User: Which surface of this PAAR repeat-containing protein from Burkholderiaceae does the antibody Fv cover?

Target: MATMLAIKGNRTTTGGQVLEGDENFSDENGALAKDGGLASCGRCGHPGPMLGTAQGWGLTGATAAVKDNDIVACQCPRGVNRVIARSEYYDG

Starting Fv: VH: EVQLVQSGAEVKKPGSSVKVSCKASGYTFTYSYIHWVRQAPGQGLEWIGEILVLFGITKYNQKFKDRATLTVDKSTSTAYMELSSLRSEDTAVYYCARTDVGSEELPFEVWGQGTLVTVSS VL: DIQMTQSPSSVSASVGDRVTITCKASQSIDDELAWYQQKPGKSPKLLIYKDNTLASGVPSRFSDSGSGTDFTLTISSLQPEDFATYFCQQYKDLPDTFGGGTKVEIK

The two are predicted to dock like this:
Amino acid sequence: MATMLAIKGNRTTTGGQVLEGDENFSDENGALAKDGGLASCGRCGHPGPMLGTAQGWGLTGATAAVKDNDIVACQCPRGVNRVIARSEYYDG
Amino acid sequence: EVQLVQSGAEVKKPGSSVKVSCKASGYTFTYSYIHWVRQAPGQGLEWIGEILVLFGITKYNQKFKDRATLTVDKSTSTAYMELSSLRSEDTAVYYCARTDVGSEELPFEVWGQGTLVTVSS
Amino acid sequence: DIQMTQSPSSVSASVGDRVTITCKASQSIDDELAWYQQKPGKSPKLLIYKDNTLASGVPSRFSDSGSGTDFTLTISSLQPEDFATYFCQQYKDLPDTFGGGTKVEIK
């Protein structure tokens, strides 16, 4: 199953957004978000790293890209803040 | 397949500390939460805290935050729970449990076998 | 903290009986509740989570219902291996909290 990948500027389920993308993996479709990159949280107000689960993307300084619904490890309870991917990039 | 294997039973004196290990196998250790839960004899379950392995981010039940420390060693796929200033009421079986971060739901899917910690004079 | 009130504390039942266990949350947990089975001397085992999702290998005689604050675990036809203690757990908000347990015993 193909899963959409997040880019910088995508929103999160708490009204935050992806703050960082891979400058070396970007084009007119956006900069691809990577594992460990920061996203904000609209509920707690504290950004946290995204836990990207899309393996095999070979991103700069990261092991994975970020799928739709991947966790943002902000200060909210686990699983509350998740990435809403909206891009032209797909895993699979 | 997916397993959590804990260190053996311990007998401790009041005021001392204990460090329980939880070795993971059969999955990618870094893509999980490891939870610690205890059960006093004949009683229910009490959540101590969790660690998100990849980033080492911890959250604690406020009851334990001043005495409990959760850590991981990624190179050995092992999680640790240290509880200090032990009292007799800390006598319990201590469990580690896993939540897979790749799933949409976050229940405790896999549990270690438990480690009995007895605190007595 | 979200308190989980589980009842009854014990039930005496025969093989083939329908057993119902309830769990009440002190505030809404939507559907973020799990049920665990624990046999003496063993660690808890996940049975059901969320909206009646059975964990792998769990027989279909186990089901749950409810949302919000009131939840029910049902064993439709009790088997000898089902004599155990059952716990509910909310995982919506921290700290995670568990019900006090229900011991299902042979009559």
């Amino acid at each position: 199953m193909a899963t959409m990948l997040a880019i910088k500027g995508n929103r999160t389920t708490t009204g935050g957004q992806v703050l960082e993308g891979d400058e070396n993996f970007s084009d007119e479709n956006g900069a691809l978000a990577k594992d460990g990159g920061l996203a904000s949280c609209g509920r707690c107000g504290h950004p946290g790293p995204m836990l990207g689960t899309a393996q095999g993307w070979g991103l700069t300084g990261a092991t994975a890209a970020v799928k739709d619904n991947d966790i943002v490890a902000c200060q909210c309870p686990r699983g509350v803040n998740r990435v809403i991917a909206r891009s032209e990039y797909y895993d699979g | 397949e997916v397993q959590l294997v804990q260190s053996g039973a311990e007998v401790k004196k009041p005021g001392s500390s204990v460090k329980v290990s939880c070795k993971a196998s059969g999955y990618t250790f870094t893509y999980s939460y490891i939870h610690w839960v205890r059960q006093a004899p004949g009683q229910g379950l009490e959540w101590i805290g969790e660690i998100l392995v990849l980033f080492g981010i911890t959250k604690y039940n406020q009851k334990f935050k001043d005495r409990a420390t959760l850590t991981v060693d990624k190179s050995t796929s092992t999680a640790y729970m240290e509880l200090s200033s032990l009292r007799s009421e800390d006598t319990a079986v201590y469990y580690c449990a896993r939540t897979d971060v790749g799933s949409e739901e976050l229940p405790f899917e896999v549990w270690g076998q438990g480690t009995l910690v007895t605190v007595s004079s | 903290d979200i308190q989980m009130t589980q009842s009854p504390s014990s039930v005496s039942a025969s093989v083939g009986d329908r057993v119902t266990i309830t769990c009440k949350a002190s505030q809404s947990i939507d559907d973020e509740l799990a049920w665990y089975q624990q046999k003496p001397g063993k660690s808890p085992k996940l049975l059901i989570y969320k909206d009646n999702t059975l964990a792998s290998g769990v027989p279909s005689r186990f089901s749950d219902s409810g949302s919000g604050t009131d939840f029910t675990l049902t064993i439709s036809s009790l088997q000898p291996e089902d004599f155990a203690t059952y716990f509910c757990q909310q995982y919506k908000d921290l700290p995670d909290t568990f019900g006090g347990g229900t011991k299902v015993e042979i009559k």

Model: It covers mostly loops, around target Leu51 and Arg78. Hydrophobic VH side chains gather on Leu51, while VH Glu50 and VL Asp96 form salt bridges with Arg78. Every structure and outcome here is computed; nothing is measured.

Numbering is sequential along each chain, and residues without a VH or VL label belong to the target. Each candidate is built on and compared with the best design so far, the reference.

User: VH His35 rests against Arg78. Is the VH H35D candidate a stronger or weaker binder than the reference?

Model: Far weaker, by prediction. No reliable pose emerges, so contacts cannot say why an acid near this arginine fails to help.

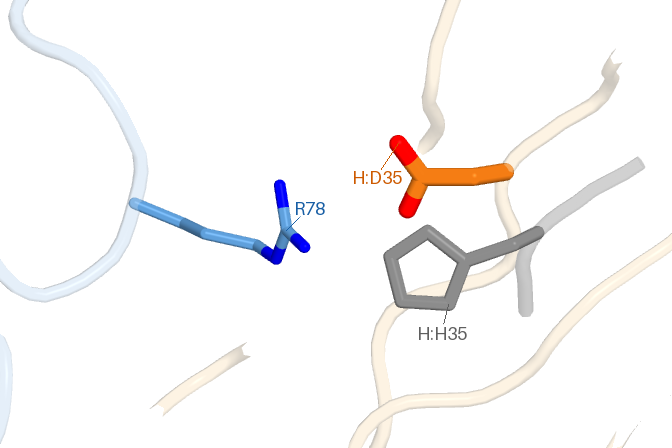
VH H35D beside target Arg78, with the old side chain gray, the new one orange and target residues blue. Each close-up shows one of several predicted models, with close polar atoms joined by dashes; some don't hold up in repeat predictions, and the text doesn't count them.

User: VH Tyr33 and VH Leu106 also touch Arg78. If the binder carried VH Y33W/L106I, would binding get stronger?

Model: No, it is predicted to weaken sharply, leaving the pose uncertain. A larger ring or altered branching may distort the pocket around Arg78, but neither mutation is isolated.

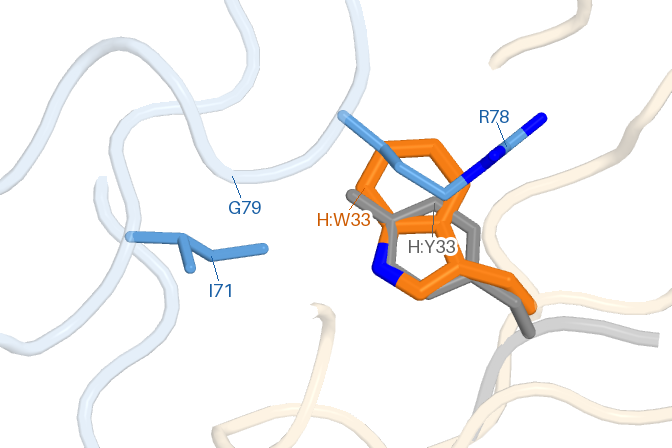
VH Y33W with target Ile71, Arg78 and Gly79.

User: VL Asp96 pairs with Arg78. Predict the consequence of VL D96E for target engagement.

Model: Probably much weaker engagement, with no dependable predicted pose. Glutamate keeps the charge but adds a methylene, so this salt bridge seems to need precise reach.

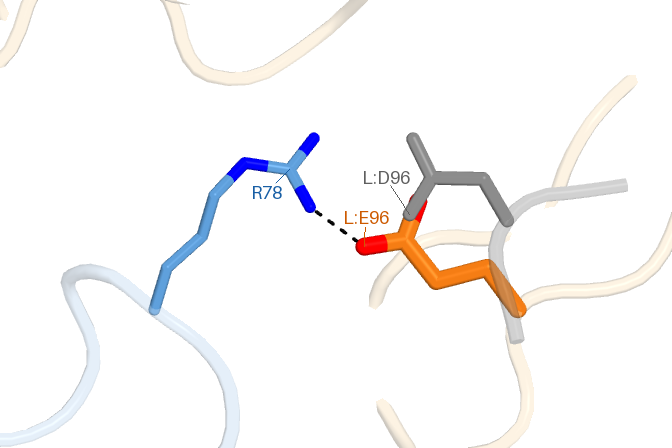
VL D96E beside target Arg78.

User: VH Tyr31 lies against Leu51 and hydrogen-bonds to Gln55 and the Gly52 backbone. What happens if we go with VH Y31V?

Model: Predicted binding gets weaker. Valine keeps no lasting contact, presumably because it is short and lacks a hydroxyl.

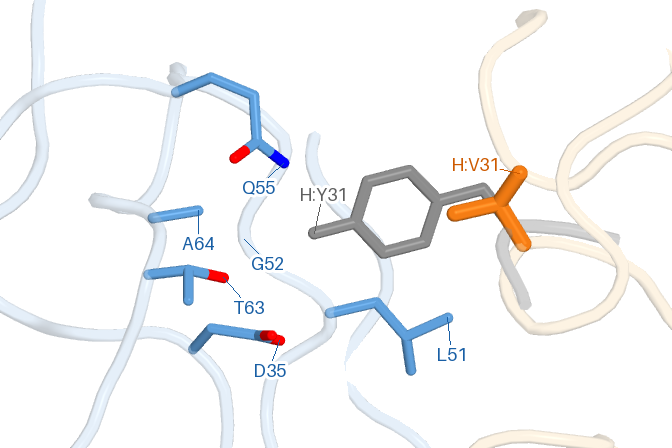
VH Y31V with target residues including Leu51, Gly52 and Gln55.

User: VH Glu104 hydrogen-bonds to Arg82 through its backbone, and VL Leu94 touches Pro77. Which better describes VH E104S/VL L94Y, stronger or weaker?

Model: A stronger binder in the model, and the new reference. VH Ser104 keeps the backbone bond, while VL Tyr94 covers Pro77 and Arg78 and hydrogen-bonds to the Arg78 backbone. That may outweigh losing the VH Lys59 bond to Cys76 and the VH Val101 contact with Ile71, though neither mutation can take sole credit.

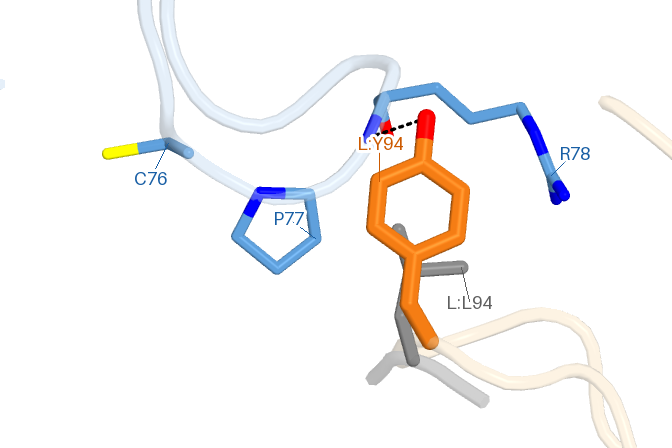
VL L94Y with target Cys76, Pro77 and Arg78.

User: VH Leu52 sits against Leu51. Would VH L52V disrupt binding?

Model: Yes, modelled binding weakens. Valine still reaches Leu51, but VH Tyr31 loses its Gly52 bond and VH Phe55 leaves Met50. The shorter side chain may shift its neighbours.

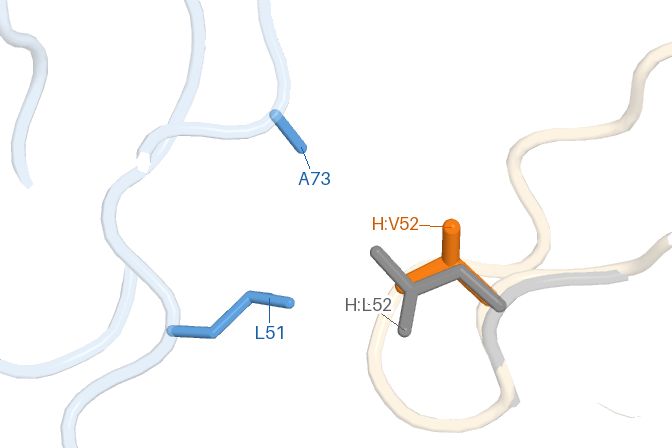
VH L52V with target Leu51 and Ala73.

User: VH Thr99 has no persistent target contact. Is VH T99S stronger or weaker than the reference?

Model: Stronger, by prediction, so it is carried forward. Serine makes no steady contact either, but VH Val101 regains Ile71. Removing a methyl group perhaps lets CDR-H3 settle closer.

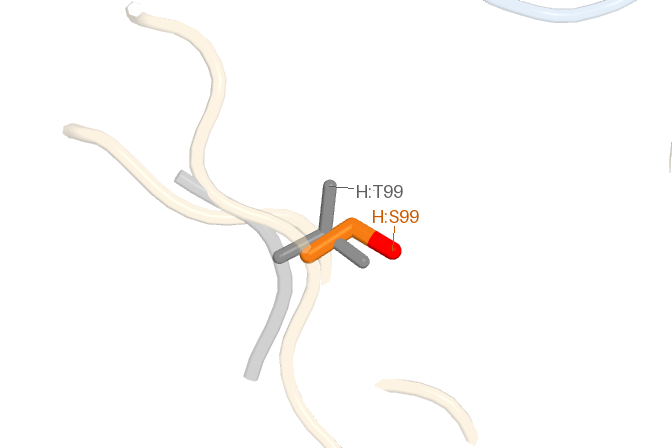
VH T99S, with no target residue near enough to draw.

User: VH Tyr33 leans on Arg78, and the VH Ser104 backbone bonds to Arg82. With VH Y33L/S104W, would binding get stronger?

Model: No, it is expected to weaken greatly, and no trustworthy pose remains. Both candidates replacing VH Tyr33 fare badly, suggesting that tyrosine suits this spot, but each carries a second mutation.

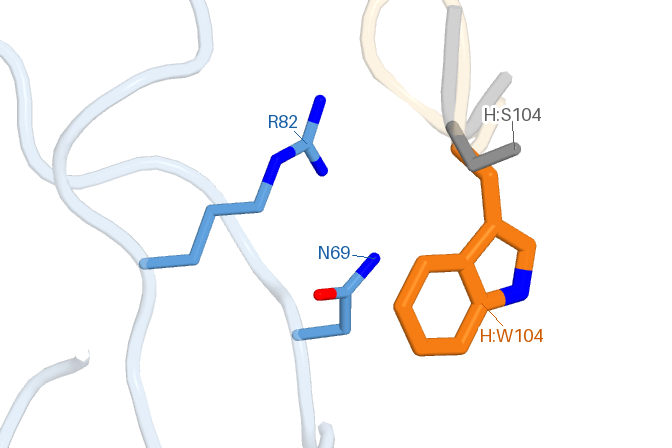
VH S104W with target Asn69 and Arg82.

User: VH Pro107 makes no steady contact, while VL Tyr94 holds Pro77 and Arg78. Predict the consequence of VH P107V/VL Y94L.

Model: Weaker engagement is predicted. VH Val107 finds no lasting contact, and VL Leu94 touches only Pro77. Hydrogen bonds gained by VH Lys59, VH Ser103 and VH Leu106 do not compensate. Losing the tyrosine's hold on Arg78 is a plausible cause, as is losing proline's rigidity.

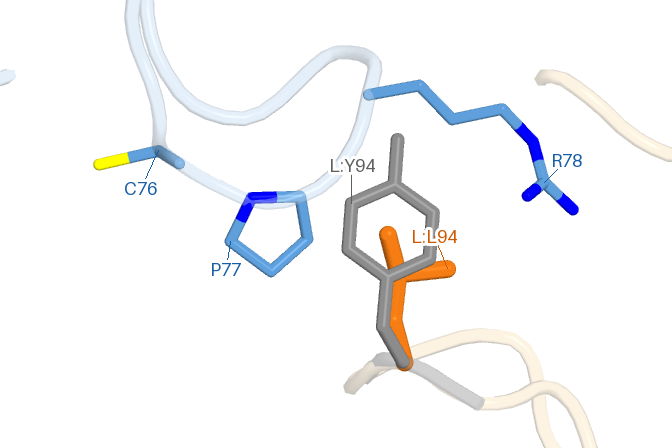
VL Y94L with target Cys76, Pro77 and Arg78.

User: Back to VH Ser104 and its backbone bond to Arg82: what happens with VH S104I?

Model: Predicted binding is roughly unchanged, so serine stays. The bond persists, and the VH Ser103 backbone also reaches Arg82. A main-chain contact probably depends little on the side chain.

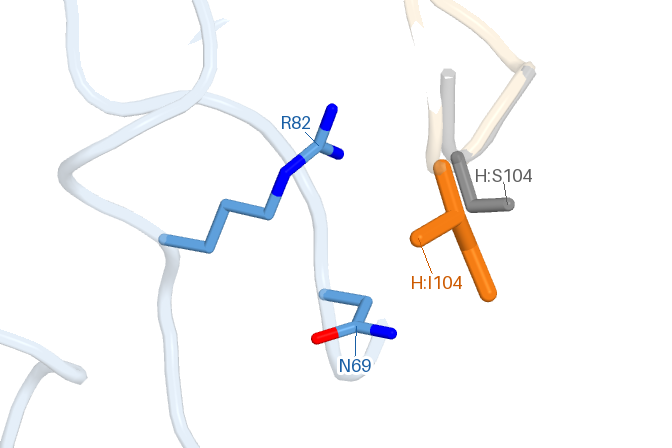
VH S104I with target Asn69 and Arg82.

User: VL Tyr91 only grazes Arg78. Which better describes VL Y91N, a stronger binder or a weaker one?

Model: Neither; it is modelled as about equivalent and is not kept. Asparagine also just brushes Arg78, suggesting a peripheral position. VH Tyr33 gains Ile71 and VH Ser103 bonds to Arg82, without evident benefit.

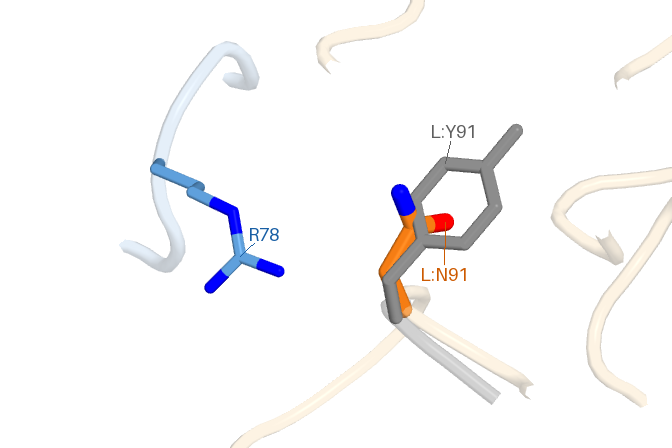
VL Y91N beside target Arg78.

User: VH Glu50 forms a salt bridge with Arg78. Would VH E50M disrupt binding?

Model: Yes, severely in the prediction, which yields no credible pose. Methionine is similar in size but neutral, so the arginine likely needs this countercharge.

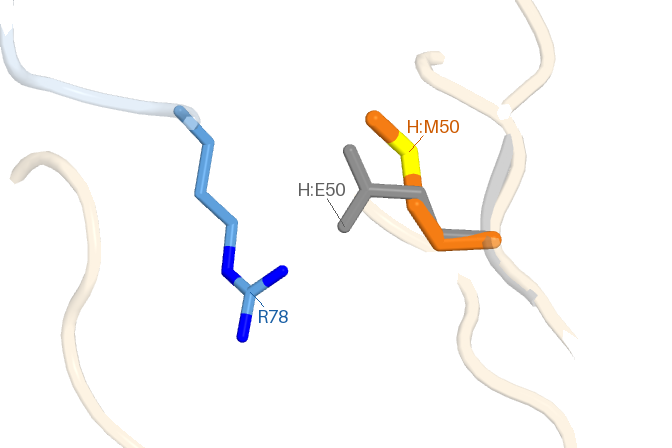
VH E50M, overlaid on the earlier design's pose, beside target Arg78.

User: VH Tyr31 now touches Thr53 as well as Leu51, Gly52 and Gln55. Is VH Y31N stronger or weaker than the reference?

Model: Weaker, as computed. Asparagine, like valine, holds no stable contact. Polarity alone apparently cannot replace the ring's reach and surface.

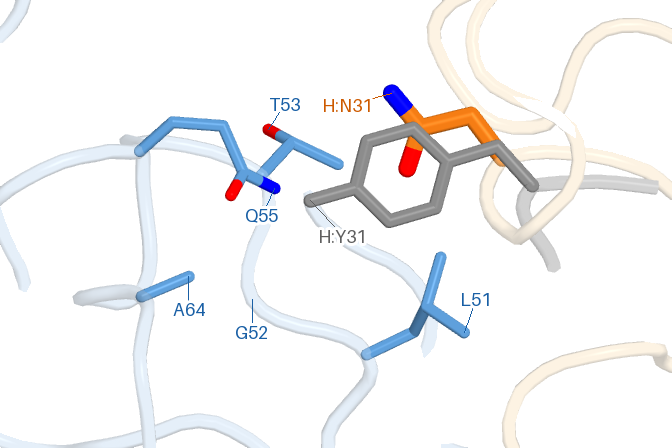
VH Y31N with target residues including Leu51, Gly52, Thr53 and Gln55.

User: VH Leu54 contacts Leu51. If the binder carried VH L54H, would binding get stronger?

Model: Yes, it is predicted to strengthen, and this becomes the reference. Histidine keeps Leu51 while touching and hydrogen-bonding to Asp35, and the VH Ser103 backbone bonds to Arg82. A polar ring seems to suit this border between hydrophobic and acidic surface.

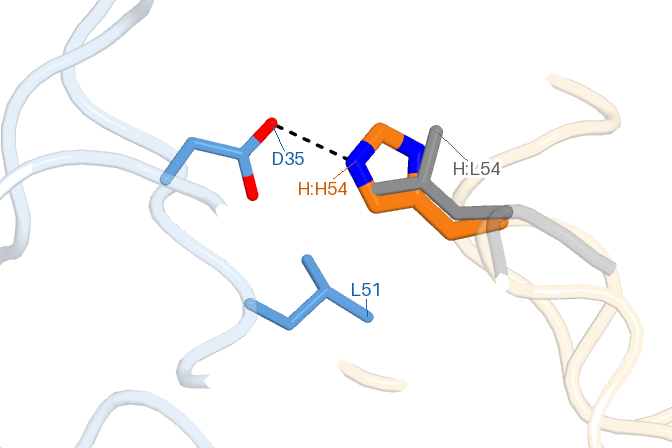
VH L54H with target Asp35 and Leu51.

User: VH His35 meets Arg78, and VH Phe55 spans Gly36, Pro49, Met50 and Leu51. Predict the consequence of VH H35D/F55K.

Model: Much weaker engagement is expected. VH Asp35 forms a salt bridge with Arg78, and VH Lys55 another with target Asp35. Other contacts appear too, but the phenylalanine's packing is gone, VH Leu52 leaves Leu51, and VL Tyr94 stops packing against Arg78. The ion pairs may not repay that loss and the cost of shedding water. VH H35D also fares badly alone, so the lysine's share is unclear.

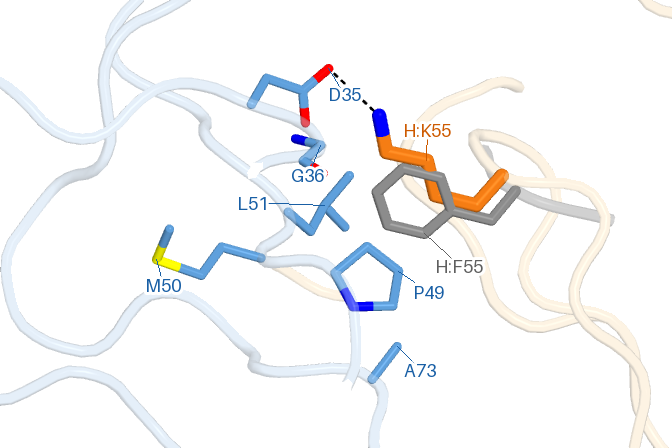
VH F55K with target residues including Asp35, Gly36, Pro49, Met50 and Leu51.

User: Which design is best overall?

Model: The one carrying VH L54H/T99S/E104S and VL L94Y, predicted to bind far better than the start.

Final Fv: VH: EVQLVQSGAEVKKPGSSVKVSCKASGYTFTYSYIHWVRQAPGQGLEWIGEILVHFGITKYNQKFKDRATLTVDKSTSTAYMELSSLRSEDTAVYYCARSDVGSSELPFEVWGQGTLVTVSS VL: DIQMTQSPSSVSASVGDRVTITCKASQSIDDELAWYQQKPGKSPKLLIYKDNTLASGVPSRFSDSGSGTDFTLTISSLQPEDFATYFCQQYKDYPDTFGGGTKVEIK

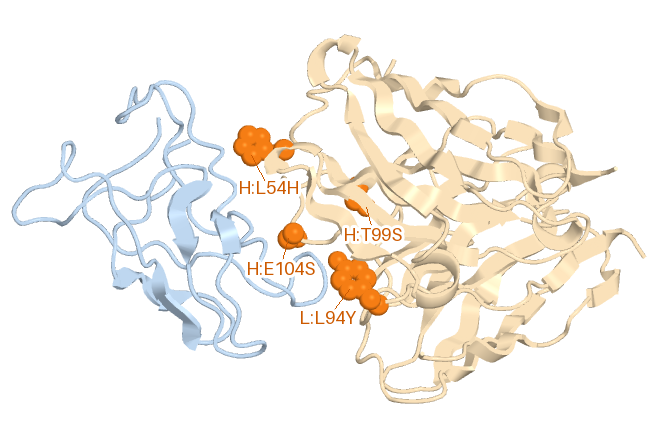
The final complex, with the target pale blue, the binder pale orange and the mutated side chains as orange spheres.

User: What does this target want from a binder?

Model: The predictions favor a closely fitted pocket for Arg78: acids at VH Glu50 and VL Asp96, lined by VH Tyr33, VH His35, VH Leu106 and VL Tyr94. Around Leu51, they favor the long aromatic VH Tyr31, hydrophobic VH Leu52 and VH Phe55, and a polar ring at VH His54 that reaches target Asp35. Support for VH Tyr33, VH Phe55, VH Leu106 and VL Tyr94 rests on contacts and paired mutations.

Serine is preferred to threonine at VH position 99, while VH position 104 and VL position 91 allow some variety. The predictions argue against removing, lengthening or adding acids around Arg78, shortening the side chains at VH positions 31 and 52, and assuming that more salt bridges make a better design.